Student: A phenylalanine sits on a strand in the middle of this site, with tyrosines nearby. The target is the bacterial minor curlin subunit, and the binder is a nanobody.

Target: MGQVGTDNSARVRQEGSKLLSVISQEGGNNRAKVDQAGNYNFAYIEQTGNANDASISQSAYGNSAAIIQKGSGNKANITQYGTQKTAVVVQKQSHMAIRVTQR

Starting nanobody: DVQLQESGGGLVQAGGSLRLSCAASGSISSAILVGWWRQAPGKEREFVARIIRGGSILLADSVKGRFTISIDSAENTLALQMNRLKPEDTAVYYCFALLEGGYWGQGTQVTVSS

Backbone model:
Amino acid sequence: MGQVGTDNSARVRQEGSKLLSVISQEGGNNRAKVDQAGNYNFAYIEQTGNANDASISQSAYGNSAAIIQKGSGNKANITQYGTQKTAVVVQKQSHMAIRVTQR
Amino acid sequence: DVQLQESGGGLVQAGGSLRLSCAASGSISSAILVGWWRQAPGKEREFVARIIRGGSILLADSVKGRFTISIDSAENTLALQMNRLKPEDTAVYYCFALLEGGYWGQGTQVTVSS
């Protein structure tokens, strides 16, 4: 995990094998959470700005998820229950919210 | 919009080799993730191999030791070297790149005969 700035927080929980998460935070008060279960899942969170909130939850296998937030007060949640799903959220403005669920 | 185009597929006998190439209109070396997935008839698309930014490589267990994934920065291509091919490797192989968004190629057919 790479963090630059103040009062950023990141949490990663992994249960399984071949799981990889990358969290990069720059700015302040950004929140990142990754929950991975299963196999071969990849999660990527990049937050640049302030008060952004990102959450990725993956199960099964072969899923790829990315959240890229380059503003302030953005919220994004990706949940992948299926296999080999790919989801990308890019928020380059402020106060945007989105939830993506893939089965 | 980034466009991806696979090449190098074909018919090969078991034990043989093929090299797939994926050309991109965007910078592959700066991508968050680039990789290969495959889909056999009647099956869901499955993970084969990928490279994430920073160079970390992951291969599916079924191809580890036989397949190698690499980036040619000068040619801006992603490659998959497939050795000791088996009939179960028969599938359409797709290139995927995660840049400012996610992009898939149209796929290239690999057929391995016994």

What meets that ring?

Tutor: That is target Phe42, numbering each chain sequentially rather than by an antibody scheme. The nanobody covers it with Ile32 and Leu33 from CDR1 and Ile52 from CDR2, while CDR3 lies over target Ala66, Thr86 and Val88. All structures and binding changes here are computed, with no measurement to confirm them.

Student: Is the I32R/L98P variant a stronger binder than the starting sequence?

Tutor: No, it is predicted to be weaker. Ile32 rests against target Phe42, Tyr44 and Ile68, and Leu98 against target Ala66 and Val88. The variant has no reliable pose. A charge on that greasy patch or a proline constraining CDR3 could be responsible.

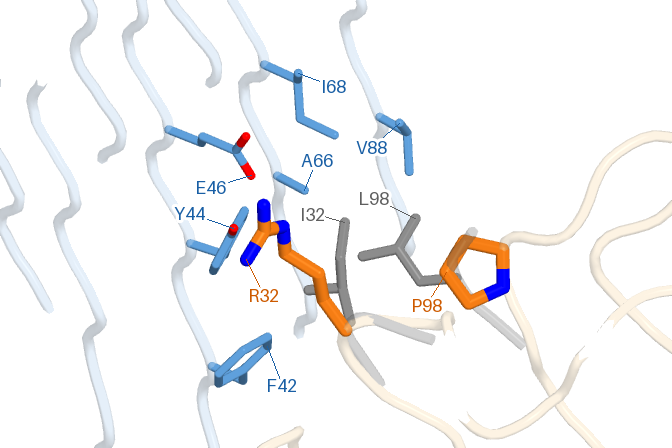
I32R/L98P laid onto the parent's pose near target Phe42, Tyr44 and Val88, with old side chains gray, new ones orange and target residues blue. Each close-up shows one of several predicted models, with close polar atoms joined by dashes; some don't hold up in repeat predictions, and the text doesn't count them.

Student: Does I52L/L59Q/L98F improve or worsen binding?

Tutor: It worsens predicted binding. Ile52 lies on target Leu20 and Phe42, Leu59 only grazes target Tyr40, and Phe98 puts a rigid ring where leucine fitted. Crowding is plausible, but the model cannot place this variant with confidence.

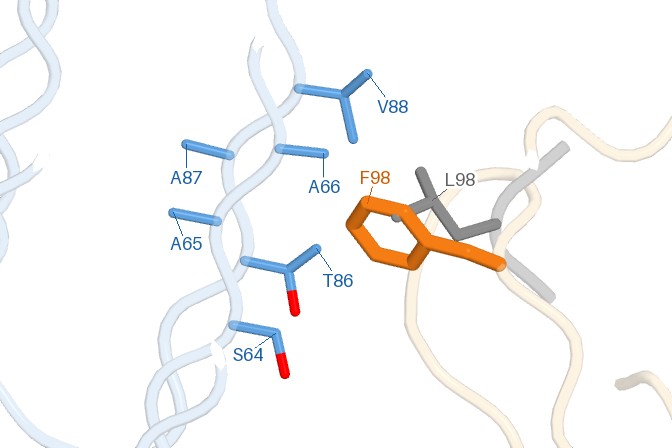
L98F near target Ala66, Thr86 and Val88.

Student: What happens to binding with F96M/L98Y/G102M?

Tutor: It is expected to fall, again without a dependable pose. CDR3 gives up the Phe96 ring on target Thr86, takes another aromatic at 98, and adds bulk at Gly102 beside target Val88. Their effects cannot be separated.

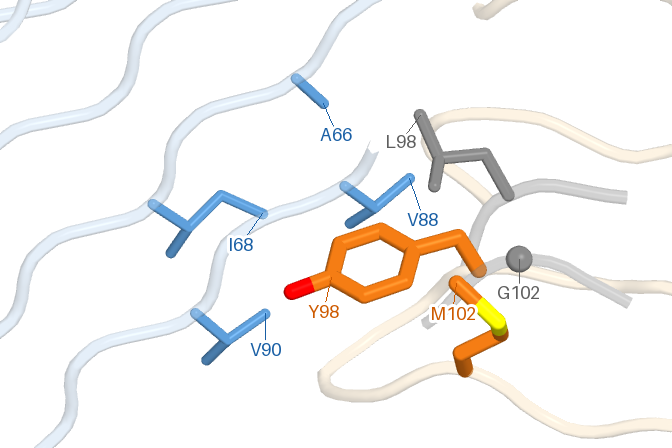
L98Y/G102M near target Ala66, Val88 and Val90.

Student: Sort R53Y/L59V: stronger, weaker or no change?

Tutor: Weaker, by prediction, and the pose is uncertain. Arg53 merely brushes target Tyr44 and Glu46, and Leu59 target Tyr40, so contacts explain little. Losing a positive charge near that glutamate may matter.

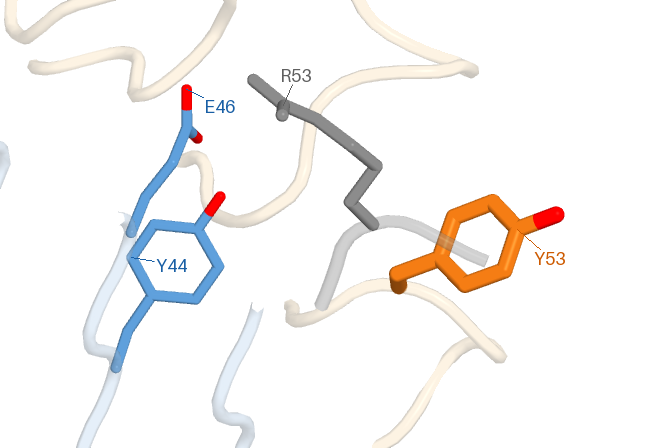
R53Y beside target Tyr44 and Glu46.

Student: Does I32D/L58Q bind more strongly than the parent sequence?

Tutor: No, the model has it weaker, with no clear pose. Aspartate brings charge to Ile32's hydrophobic patch, and glutamine replaces a leucine lying against target Lys18 and Tyr40. Either could be costly.

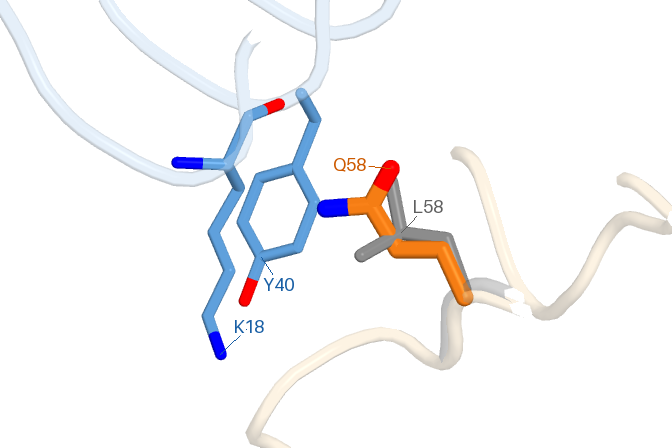
L58Q laid onto the parent's pose beside target Lys18 and Tyr40.

Student: Does R50Y/L58T help or hurt?

Tutor: It is predicted to hurt. Arg50 in CDR2 hardly reaches target Leu20, and the shorter Thr58 might not span to target Lys18 and Tyr40. With no trustworthy pose, that remains a guess.

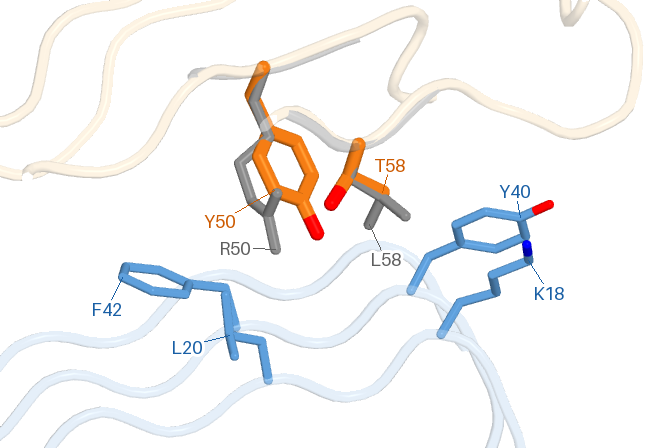
R50Y/L58T laid onto the parent's pose near target Lys18, Leu20 and Tyr40.

Student: Where does binding go with R53K/L58Q?

Tutor: Up, in the prediction, so this becomes the parent sequence. Lys53 keeps the charge and light touch near target Tyr44 and Glu46, while Gln58 only skims target Lys18 and Leu20. Elsewhere, nanobody Arg45 settles against target Gln84, and Leu98 against target Phe42. The substituted residues' contacts do not explain the gain, but tolerating Gln58 here points to I32D as the earlier problem.

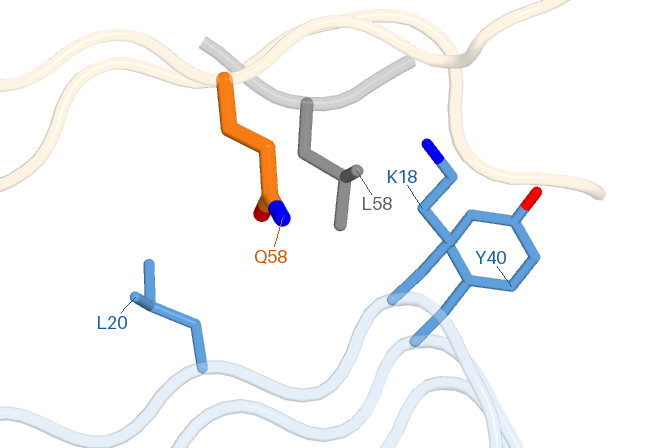
L58Q near target Lys18, Leu20 and Tyr40.

Student: Which bin takes L33E/G54T/L98M: stronger, weaker or unchanged?

Tutor: Much stronger, as modelled, and all three carry forward. Glu33 keeps leucine's contact with target Phe42 and adds a hydrogen bond to target Ser64. Thr54 reaches target Val22, where glycine had no steady contact. Met98 exchanges target Phe42 for Ser64 and Ala65 while keeping Val88; a flexible chain probably suits these small residues. Nanobody Arg50, Lys53 and Gln58 also gain packing, so the credit is shared.

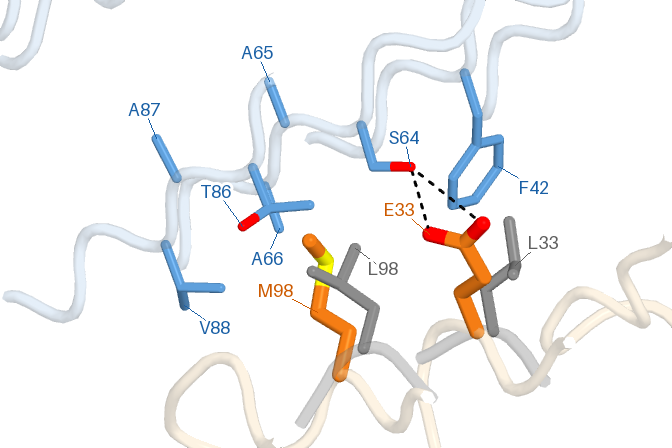
L98M/L33E near target Phe42, Ser64, Ala65 and Val88.

Student: Is R50N/L59F stronger than this parent?

Tutor: No, it is computed to be weaker. Arg50 now lies on target Phe42 and hydrogen-bonds to target Ser64 and the Tyr40 backbone. Asn50, probably too short, makes no steady contact, and neither does Phe59. Neighbouring Gln58 also loses hold of target Lys18 and Tyr40.

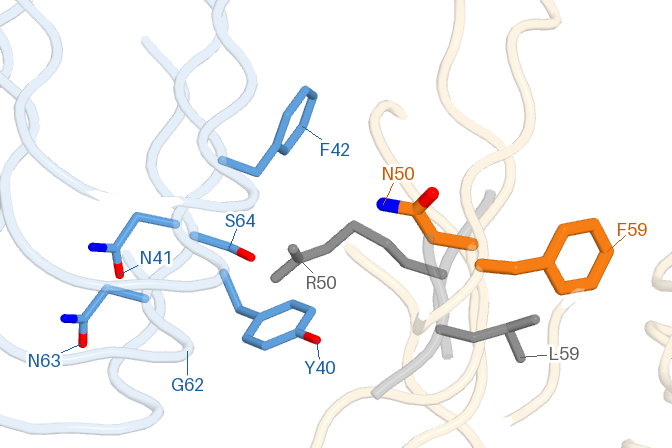
R50N/L59F near target Tyr40, Phe42 and Ser64.

Student: Would Q58F/E100K improve binding or worsen it?

Tutor: Worsen it, the prediction says. Gln58 touches target Lys18, Leu20 and Tyr40 and hydrogen-bonds to the Lys18 backbone. Phenylalanine has no side-chain group for that bond and keeps only Leu20. Position 100 just grazes target Val88 either way, though its reversed charge may contribute.

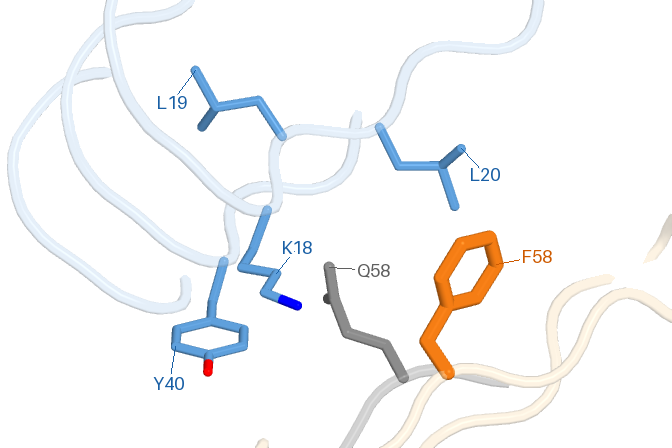
Q58F near target Lys18, Leu20 and Tyr40.

Student: What does I52L/F96L do to binding?

Tutor: It likely stays put in the model, and the parent is kept. Leu52 covers target Leu20 and Phe42 as isoleucine does. Leu96 nearly loses target Thr86, but Met98 picks it up, perhaps compensating.

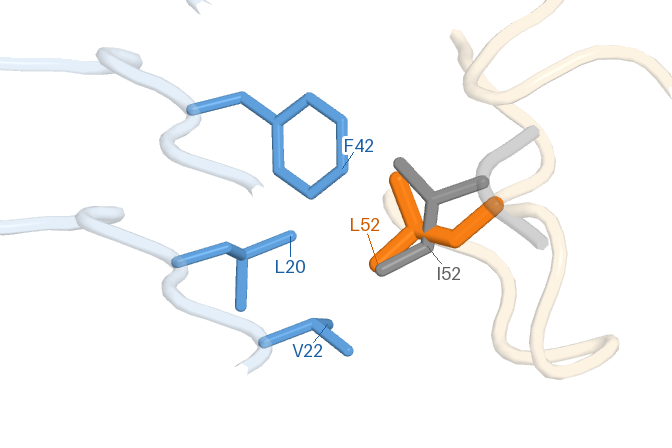
I52L near target Leu20, Val22 and Phe42.

Student: How would you sort I32R/E33R?

Tutor: As far weaker in predicted binding, with no reliable pose. Ile32's contacts with target Phe42, Tyr44, Ala66 and Ile68 are at stake, as is Glu33's bond to target Ser64. Two bulky positive side chains probably fit this uncharged patch poorly.

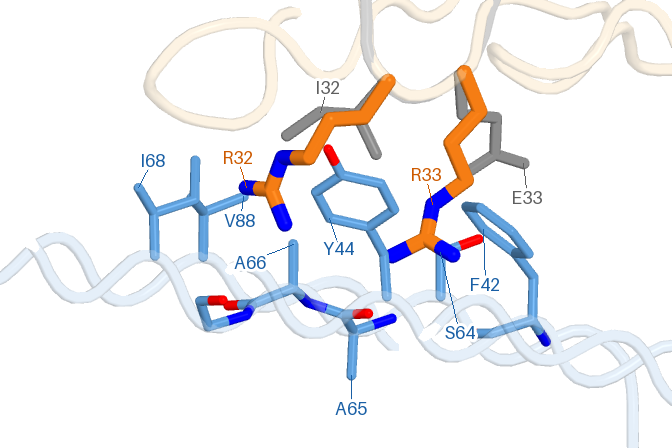
I32R/E33R laid onto the parent's pose near target Phe42, Tyr44, Ser64 and Ile68.

Student: Is I32N/R50N a stronger binder than the parent?

Tutor: No, it is predicted to be far weaker, and cannot be placed confidently. R50N already appeared in a weaker variant that kept a pose. The steeper fall suggests that the patch under Ile32 dislikes even an uncharged polar group.

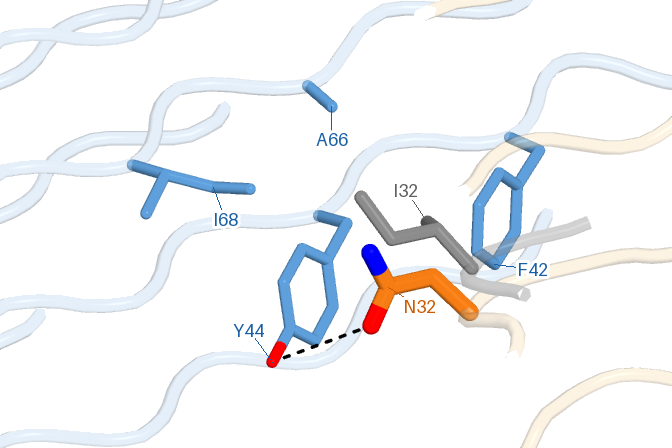
I32N near target Phe42, Tyr44, Ala66 and Ile68.

Student: Is E33Q/R50V better or worse for binding?

Tutor: Much worse, as computed. Gln33 stays on target Phe42 but loses the Ser64 bond. Val50 forfeits arginine's hydrogen bonds and only brushes target Leu20. The pose shifts, taking Ile52 off target Leu20 and Thr54 off target Val22. Glu33 and Arg50 may together help position the nanobody.

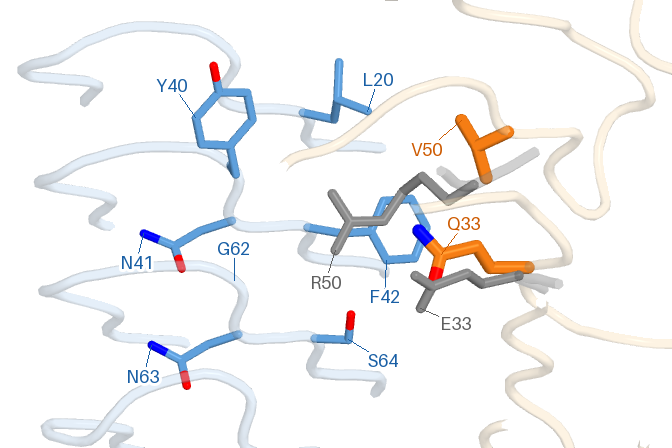
R50V/E33Q near target Leu20, Tyr40, Phe42 and Ser64.

Student: What happens to binding with S56Y/L99D?

Tutor: It is expected to rise, making this the parent sequence. Ser56 has no steady contact, whereas Tyr56 reaches target Leu20, plausibly covering more hydrophobic surface. Position 99 stays peripheral, with aspartate just grazing target Val88. Framework Arg45 and Phe47 gain hydrogen bonds to target Gln84 and Tyr61, although Glu44 loses one to target Thr83. Neither substitution is tested alone.

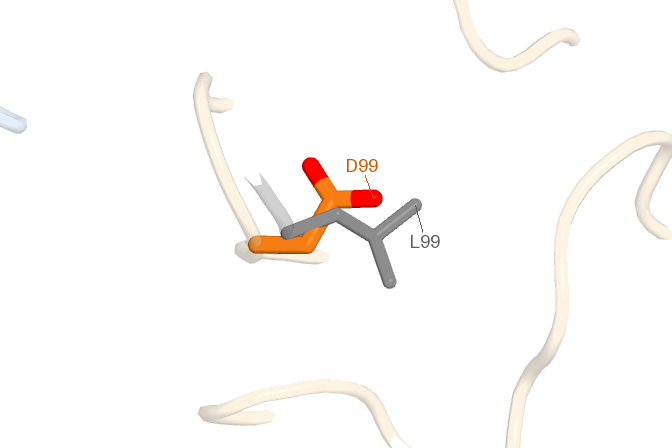
L99D, with no target residue close enough to be drawn.

Student: Stronger, weaker or no change for R50D/G101S/G102K?

Tutor: Far weaker, by prediction. Asp50 cannot donate arginine's hydrogen bond to the target Tyr40 backbone, and nanobody Arg45 loses side-chain contacts with target Gln84. Ser101, like glycine, hardly touches target Val88. Lys102 gains target Ser64 and Thr86, apparently not enough to compensate.

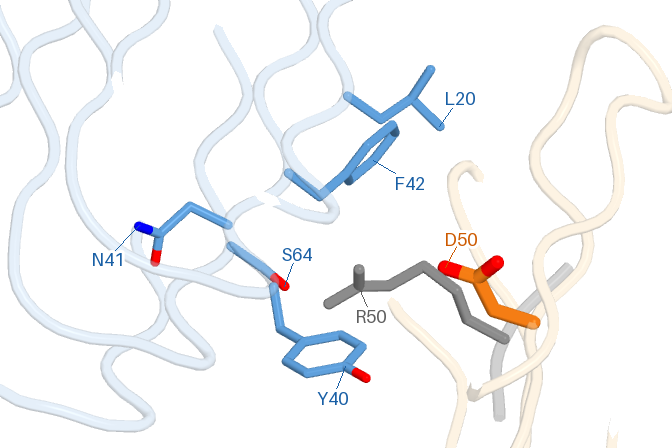
R50D near target Tyr40, Phe42 and Ser64.

Student: Does I52F/G102A bind more strongly than the parent?

Tutor: No, the model makes it weaker. Phe52 still meets target Leu20 and Phe42, and Ala102 only skims target Thr86 and Val88. Hydrogen bonds appear elsewhere, while Ile32 loses target Ala66 and framework Trp37 loses packing on target Gly62 and Gln84. Extra bulk may disturb the fit, but the contacts are inconclusive.

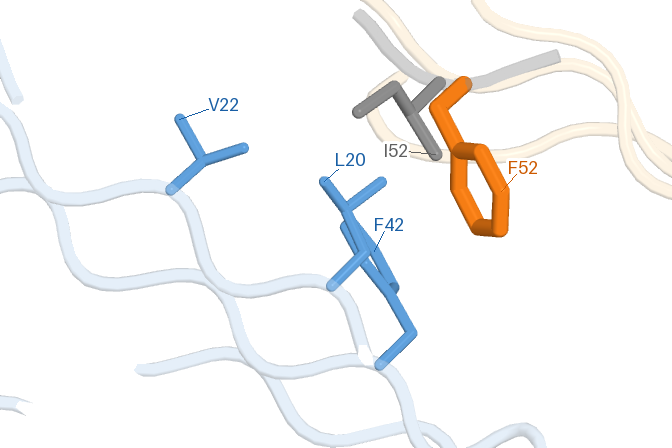
I52F near target Leu20, Val22 and Phe42.

Student: Which design is best overall?

Tutor: The one carrying L33E/R53K/G54T/S56Y/L58Q/L98M/L99D. It has a confidently modelled interface and far stronger predicted binding than the start.

Final nanobody: DVQLQESGGGLVQAGGSLRLSCAASGSISSAIEVGWWRQAPGKEREFVARIIKTGYIQLADSVKGRFTISIDSAENTLALQMNRLKPEDTAVYYCFAMDEGGYWGQGTQVTVSS

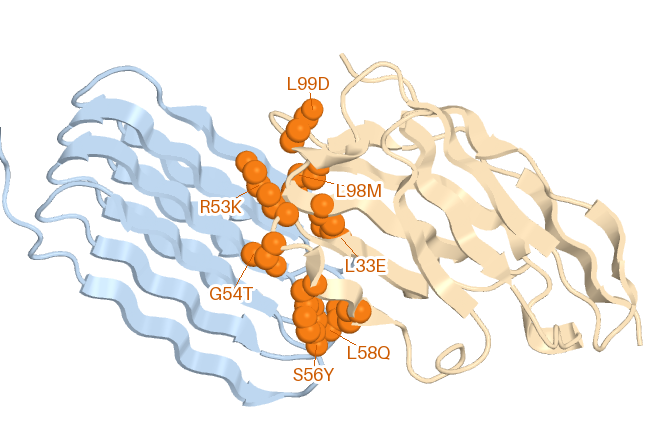
The final complex, with the target pale blue, the nanobody pale orange and side chains that differ from the start as orange spheres.

Student: So what does this target want from a binder?

Tutor: The predictions favor hydrophobic cover around target Phe42: isoleucine at 32, isoleucine or leucine at 52, and flexible methionine at 98 reaching toward target Val88. Thr54 and Tyr56 extend that cover to target Val22 and Leu20.

Around this core, they favor polar side chains with partners: Glu33 for target Ser64, Arg50 for the target Tyr40 backbone, and Gln58 for the target Lys18 backbone. Nanobody Lys53, Asp61 and Glu100 form salt bridges with target Glu46, Lys18 and Lys92, respectively, and framework Trp37, Arg45 and Phe47 hold the edge around target Tyr61, Gly62 and Gln84.

Every variant combines substitutions, so single-position lessons are inferences. Still, the predictions argue against polar or charged residues at 32, replacing Arg50, proline or aromatics at 98, and phenylalanine at 52 or 58.